Q: How can a small helical protein hold on to a surface where greasy side chains lie among long, charged lysines?

A: It has to cover the nonpolar patches while leaving the charges access to water or a partner. That is the problem on large ribosomal subunit protein uL10 from Bacillota. Every structure and effect described here is computed rather than measured.

Q: The target sequence is MNKDILAKKEADVNALAEKMEAASSVVLVEYRGLTVAEVTELRRALREEDVELKVYKNAIARRASEKLGYNDFSEGLVGPNALAFGKDPVAPARVLAKFAKNHENLVLKTGIVDGSMVDTDTIKKLSSLPNKEGMLAKFASCLNAPVIKFAMTIKALAEAKENGTVKAEEVKPAEETAEPAVEAAAE

The starting three-helix minibinder is DSDEYFSRMIEKIIEILREMKKAGITSEEVDEFIEALNKFKSPDSPILDWLEAYEAMEKLIEALQS

Here is the predicted structure of the unmutated complex.
């Protein structure tokens, strides 16, 4: 293999590795069996979310993945694959998972999200997440659930009983005096 | 400023969860949610940390409703 061909392959590996590292998310999919019309529809949907779908030779993608330390990702590079690159950590997962639901020939394999390897199940979970504002609102509101409010009320009653028991024990000889004072304070 | 507000909100949620534990409402789900929330440093925390916290919250809600 001449030096010009080797230099080009190394440049392709380095360019892909840089692209993978710069992306917030990368999703590996198998696309065999999709029609030209289906691929065209998929690319349009991805472009609307600023996601690029690109085909690389598995040898190039494997070397780029291994260079970045994503060895489990490179194991998925068998058969006809494409990589989806997104600036949004969720957009590739959202579009691809929705499309795969209606197109069994699109198979989600693995991904890299914010520098971490993710499996197919995690990609599907990411595709269903509300936006960050929605998630934060749910975190804040979940603590007003009736069960949590009931539990906190029971704690308050338990503490009141414990304090009252201690008070009754401490002032048992003056219970008669304490009762008139309690009634006067009850106003 | 916005990072300080975010941190205070997360700390308030964690404090409420710790009060639940002191009240005897202790579960693996409460501990998991506290642990996931402690990973948050800012609104820009990785989406996988957000996913972990979201799932821990849903598990806790489900456990408390059972």

How do we tell their residues apart?

A: Here, numbers up to 66 belong to the binder and higher ones to the target. Each mutant is built on, and compared with, the best design so far, the incumbent.

Q: What do I13L in helix 1 and F40Y in helix 2 do?

A: The modelled interaction gets much weaker. Ile13 originally rests on the target's Phe139 and Leu143, and Phe40 on Phe139. Altered branching or an added hydroxyl may disturb that nonpolar cluster, but the mutant has no reliable placement to inspect.

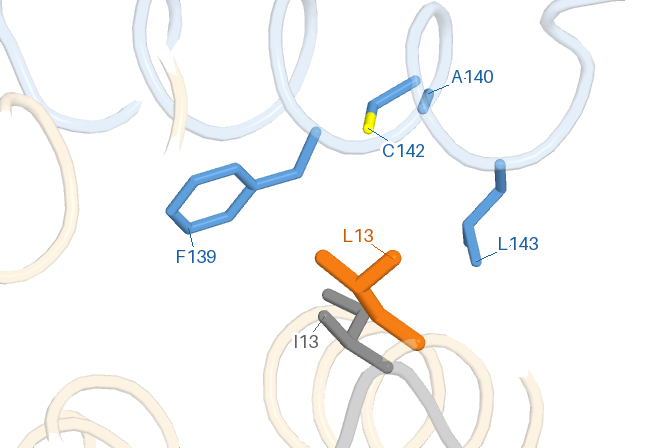
I13L beside target Phe139 and Leu143, with the old side chain gray, the new one orange and target residues blue. Here and below, any dashes link polar atoms that lie close in one sampled model; the text follows the consensus of the predictions, so the two can differ.

Q: How about L17Q in helix 1 with F33L in helix 2?

A: This pair greatly weakens the modelled interaction, leaving no trustworthy binding arrangement. Phe33 normally covers the target's Phe139 and Cys142. Leu17 has no consistent target contact, so polar glutamine might instead unsettle the binder's own packing.

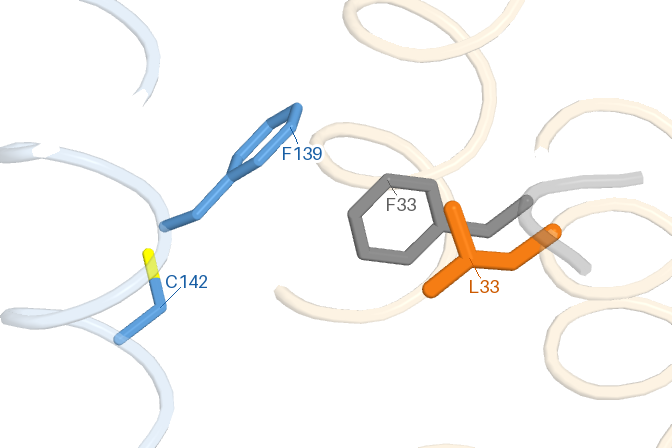
F33L with target Phe139 and Cys142.

Q: And F33L with L48F in helix 3?

A: The modelled interaction gets weaker. Leu33 falls out of contact, plausibly because it lacks the ring's reach. Phe48 keeps the target's Val113 and Val118 but trades Leu126 for polar Ser116. Either change could be responsible.

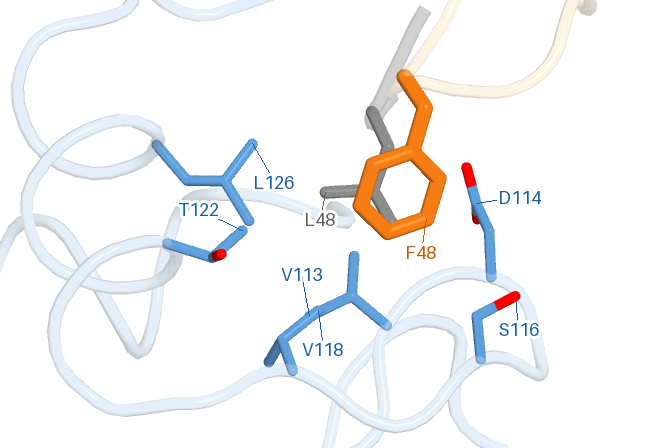
L48F among target Val113, Ser116, Val118 and Leu126.

Q: What about I25P in a loop and I47V in helix 3?

A: The modelled interaction is essentially unchanged, so the starting design stays. Pro25 gives up the target's Ala151. Shorter Val47 loses Leu129 but retains Pro89, Val90, Leu126 and a backbone hydrogen bond to Asp114, which may suffice.

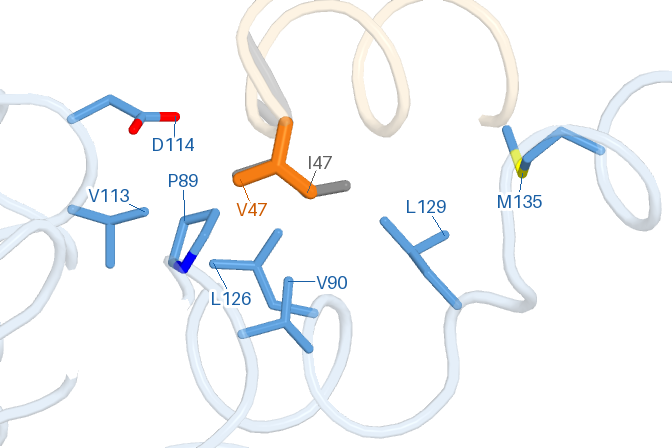
I47V near target Pro89, Val90, Asp114, Leu126 and Leu129.

Q: What follows from F6R and E19M, both in helix 1?

A: The modelled interaction gets stronger, and both enter the incumbent. Phe6 simply lies against the target's Leu136. Arg6 keeps that contact and forms a salt bridge with Glu133, despite approaching positive Lys132. Met19 forfeits glutamate's salt bridge to Lys155. The new charge pair may explain the gain, though neither substitution appears alone.

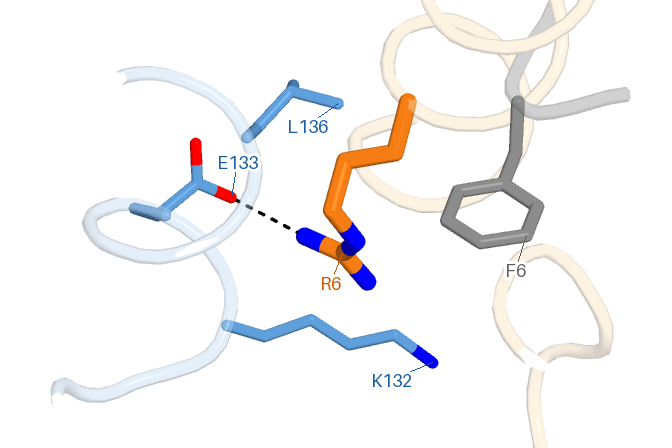
F6R beside target Lys132, Glu133 and Leu136.

Q: Take A23L in helix 1 and L37V in helix 2.

A: A far weaker modelled interaction results, with no dependable placement. In the incumbent, Ala23 sits against the target's Lys155 and Leu37 against Phe139. Leucine could crowd the first spot, while valine, shorter and less suited to helices, could underfill the second.

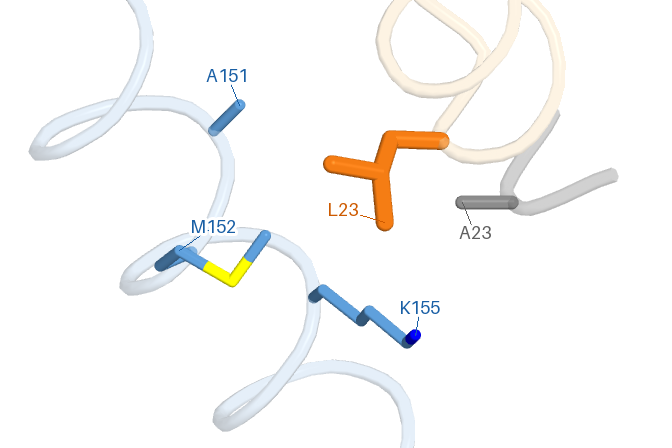
A23L near target Ala151, Met152 and Lys155.

Q: What happens with P43Y in a loop and W50Q in helix 3?

A: The modelled interaction weakens sharply. Trp50 spreads across the target's Asn131, Lys132 and Met135, whereas Gln50 reaches only Lys132. Tyr43 makes a backbone hydrogen bond to that lysine, which Pro43 only grazes. Losing the broad indole surface probably outweighs the bond.

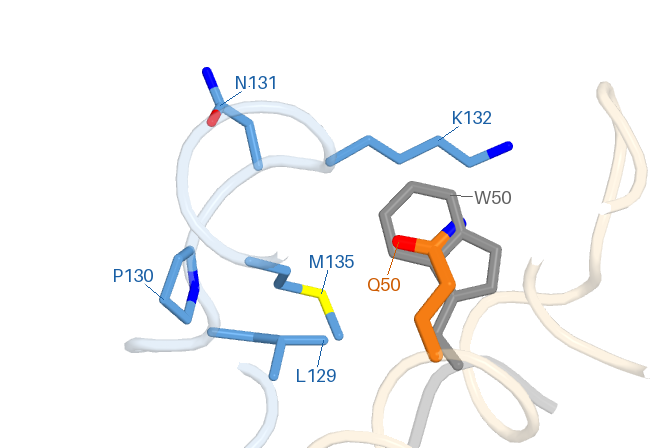
W50Q with target Asn131, Lys132 and Met135.

Q: And I13D together with L48V?

A: They weaken the modelled interaction. Asp13 loses the target's Ala140 and puts a charge against Phe139 and Leu143, where shedding water is likely costly. Val48 merely brushes Val118, while leucine reaches both it and Leu126.

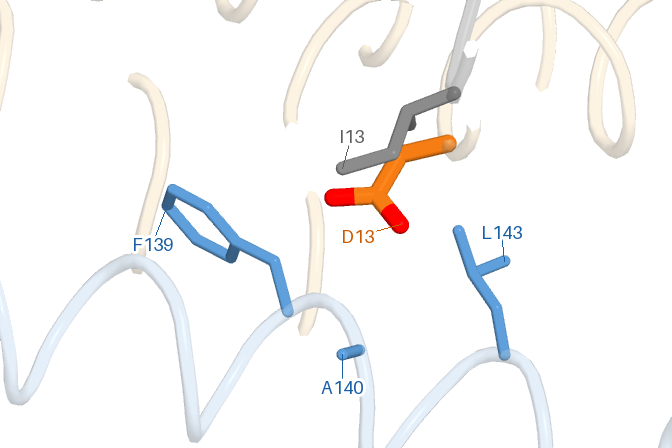
I13D against target Phe139, Ala140 and Leu143.

Q: How do M9D in helix 1 and M57W in helix 3 fare?

A: The modelled interaction becomes much weaker. Asp9 abandons methionine's contact with the target's Leu136. Trp57 keeps Lys138 and Phe139, even hydrogen bonding to the lysine's backbone, but loses Cys142. The binder shifts, perhaps because a rigid ring cannot settle where flexible methionine does.

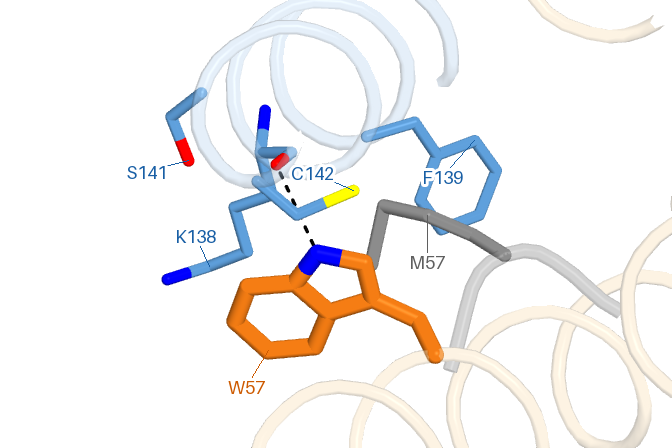
M57W beside target Lys138, Phe139 and Cys142.

Q: What about Y5K and I13V in helix 1?

A: Here the modelled interaction gets weaker. Position 5 is marginal either way, with tyrosine skimming the target's Leu136 and lysine skimming Glu187. Val13 holds Leu143 but loses Phe139 and Ala140, suggesting that isoleucine's extra carbon matters.

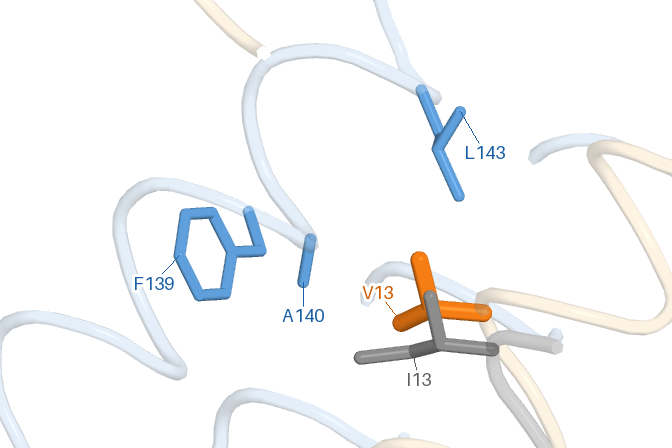
I13V near target Phe139, Ala140 and Leu143.

Q: Consider M20H in helix 1 and Y54W in helix 3.

A: The modelled interaction is greatly weakened. The more polar His20 swaps the target's Ile148 for Met152. Trp54 retains tyrosine's contacts with Leu129, Met135 and Lys138 and adds Pro130. These contacts do not explain so large a drop.

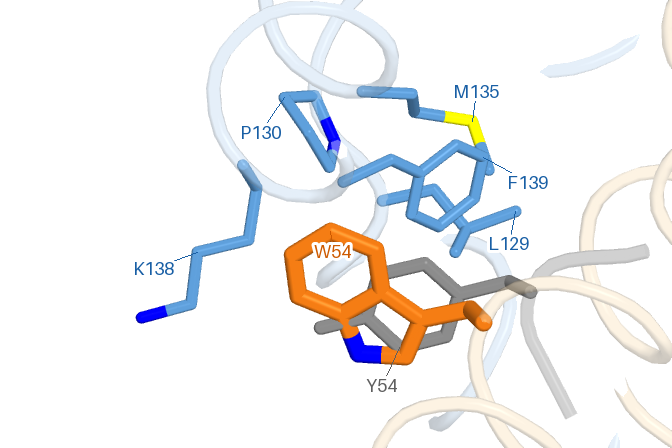
Y54W among target Leu129, Pro130, Met135 and Lys138.

Q: What if I47V comes with A53T in helix 3?

A: That gives a weaker modelled interaction. Val47 loses the target's Val90 and Leu129, and the Arg6 salt bridge disappears. Thr53 touches Phe139 as alanine does. Since I47V is tolerated in the earlier pairing, threonine's polar, branched side chain is suspect, although the background also differs.

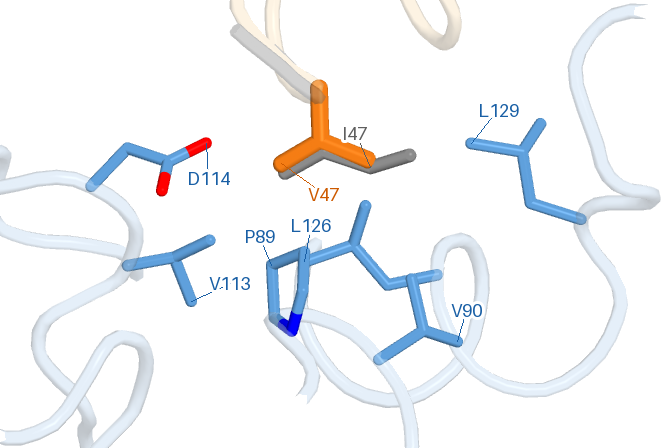
I47V with target Pro89, Val90, Leu126 and Leu129.

Q: And F40L with I61R in helix 3?

A: These strengthen the modelled interaction, and both are carried forward. Leu40 keeps the target's Phe139 but releases Lys132 and Met135. Arg61 only skirts Lys138, Ser141 and Cys142, the last of which Ile61 rests against. Meanwhile, binder Trp50 gains Leu136 and Phe139, so the smaller leucine may let it settle better.

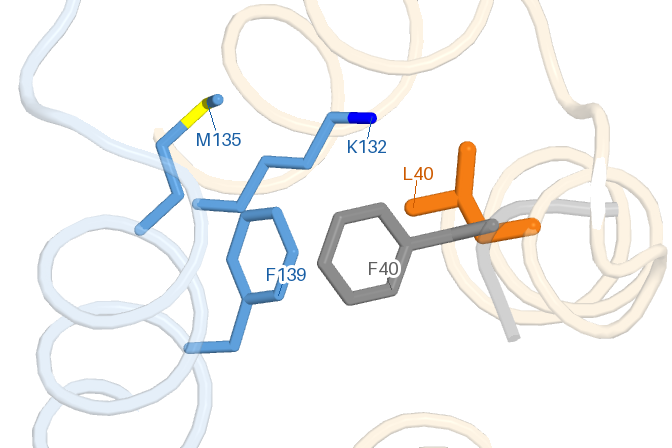
F40L beside target Lys132, Met135 and Phe139.

Q: What does F33L do alongside W50R?

A: The modelled interaction gets far weaker. Leu33 still touches the target's Phe139. Arg50 loses Leu136 and Phe139, picks up Leu129 and Asn131, and places a positive charge by Lys132, while the binder shifts. As with glutamine, a polar replacement seems ill suited here, though every F33L mutant also does worse.

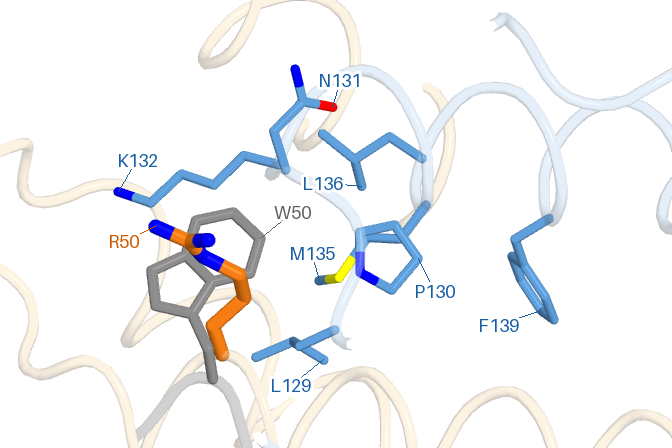
W50R near target Lys132, Met135, Leu136 and Phe139.

Q: How about S45H in a loop and L60M in helix 3?

A: A stronger modelled interaction emerges, and the incumbent takes both. Ser45 scarcely meets the target's Lys132, whereas His45 lies against it and hydrogen bonds through both backbone and side chain. Met60 only brushes Cys142 and Leu143, loosening leucine's contact with the cysteine. Histidine is therefore the likelier contributor.

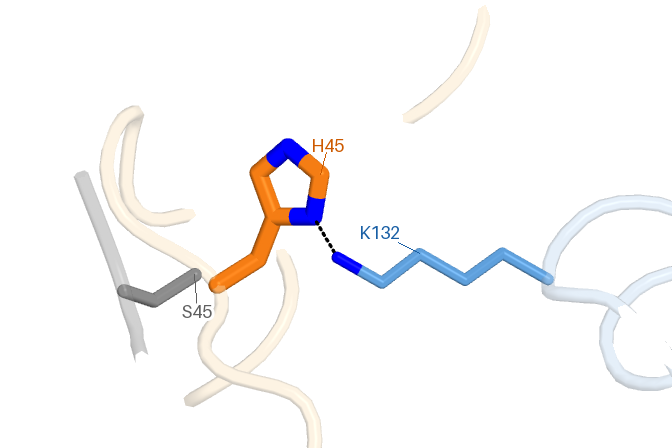
S45H with target Lys132.

Q: What comes of L17I and K22R in helix 1?

A: The modelled interaction holds about level, and neither is kept. Ile17 meets the target's Leu143 just as Leu17 does in the incumbent. Position 22 stays positive, without lasting target contact. Both substitutions preserve the local chemistry.

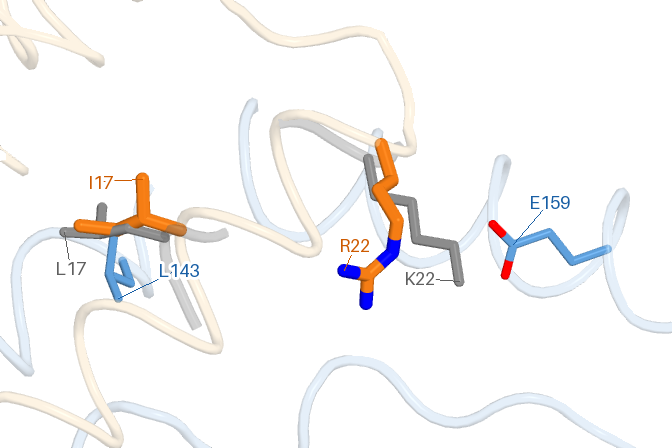
L17I and K22R with target Leu143 and Glu159.

Q: And Y5R with I16T in helix 1?

A: There is no clear change in the modelled interaction, so the incumbent stands. Arg5 drops tyrosine's glancing contacts. Thr16 keeps the target's Leu143 and exchanges Ala181 for Met152, perhaps because it retains isoleucine's branched shape.

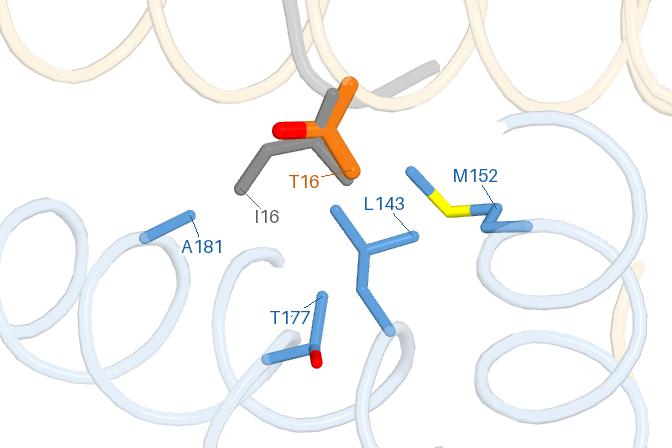
I16T among target Leu143, Met152 and Ala181.

Q: What about K12M in helix 1 and M60A?

A: The modelled interaction gets weaker. Met12 loses lysine's contact with the target's Ala184, and Ala60 no longer approaches Cys142 or Leu143. These losses look minor, so removing a surface charge or thinning the binder's own packing may also contribute.

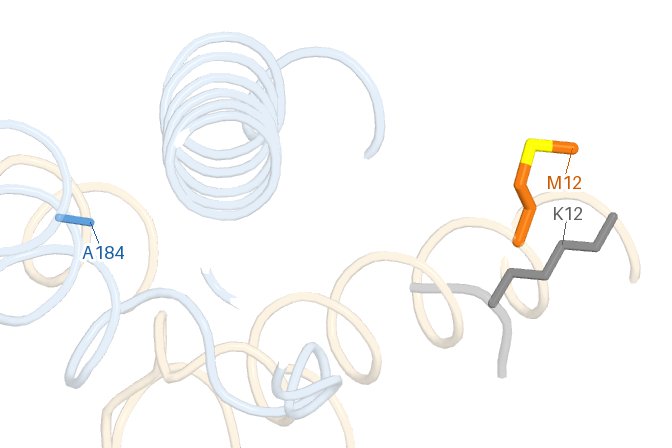
K12M beside target Ala184.

Q: Which design is best overall?

A: The one carrying F6R, E19M, F40L, S45H, L60M and I61R, whose modelled interaction is much stronger than the starting design's.

Its sequence is DSDEYRSRMIEKIIEILRMMKKAGITSEEVDEFIEALNKLKSPDHPILDWLEAYEAMEKMREALQS

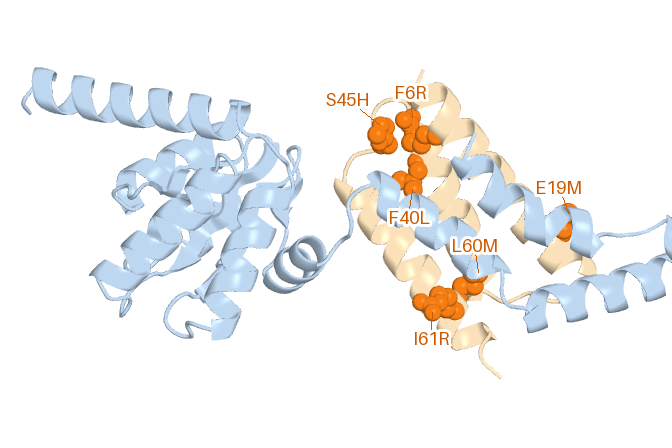
The final complex, with the target pale blue, the binder pale orange and side chains that differ from the start as orange spheres.

Q: What does this target want from a binder?

A: The predictions favor a nonpolar cover for the target's Phe139, Cys142 and Leu143, supplied by binder Ile13, Phe33, Leu37, Leu40, Ala53 and Met57. They favor Trp50 across Met135, Leu136 and Phe139, Tyr54 beside it, and aliphatic Ile47, Leu48 and Leu51 around Leu126. Met20 meets Ile148, and small Ala23 fits by Lys155.

Polar groups do best at the margins, where His45 hydrogen bonds to the target's Lys132 and Glu55 pairs with Lys125. Arg6 belongs to an improving pair, but its salt bridge does not persist.

The predictions discourage charge or shortening at position 13, polar replacements for Trp50, leucine at 33, and extra bulk at 23, 54 or 57. Because the substitutions come in pairs, each of these preferences remains an inference.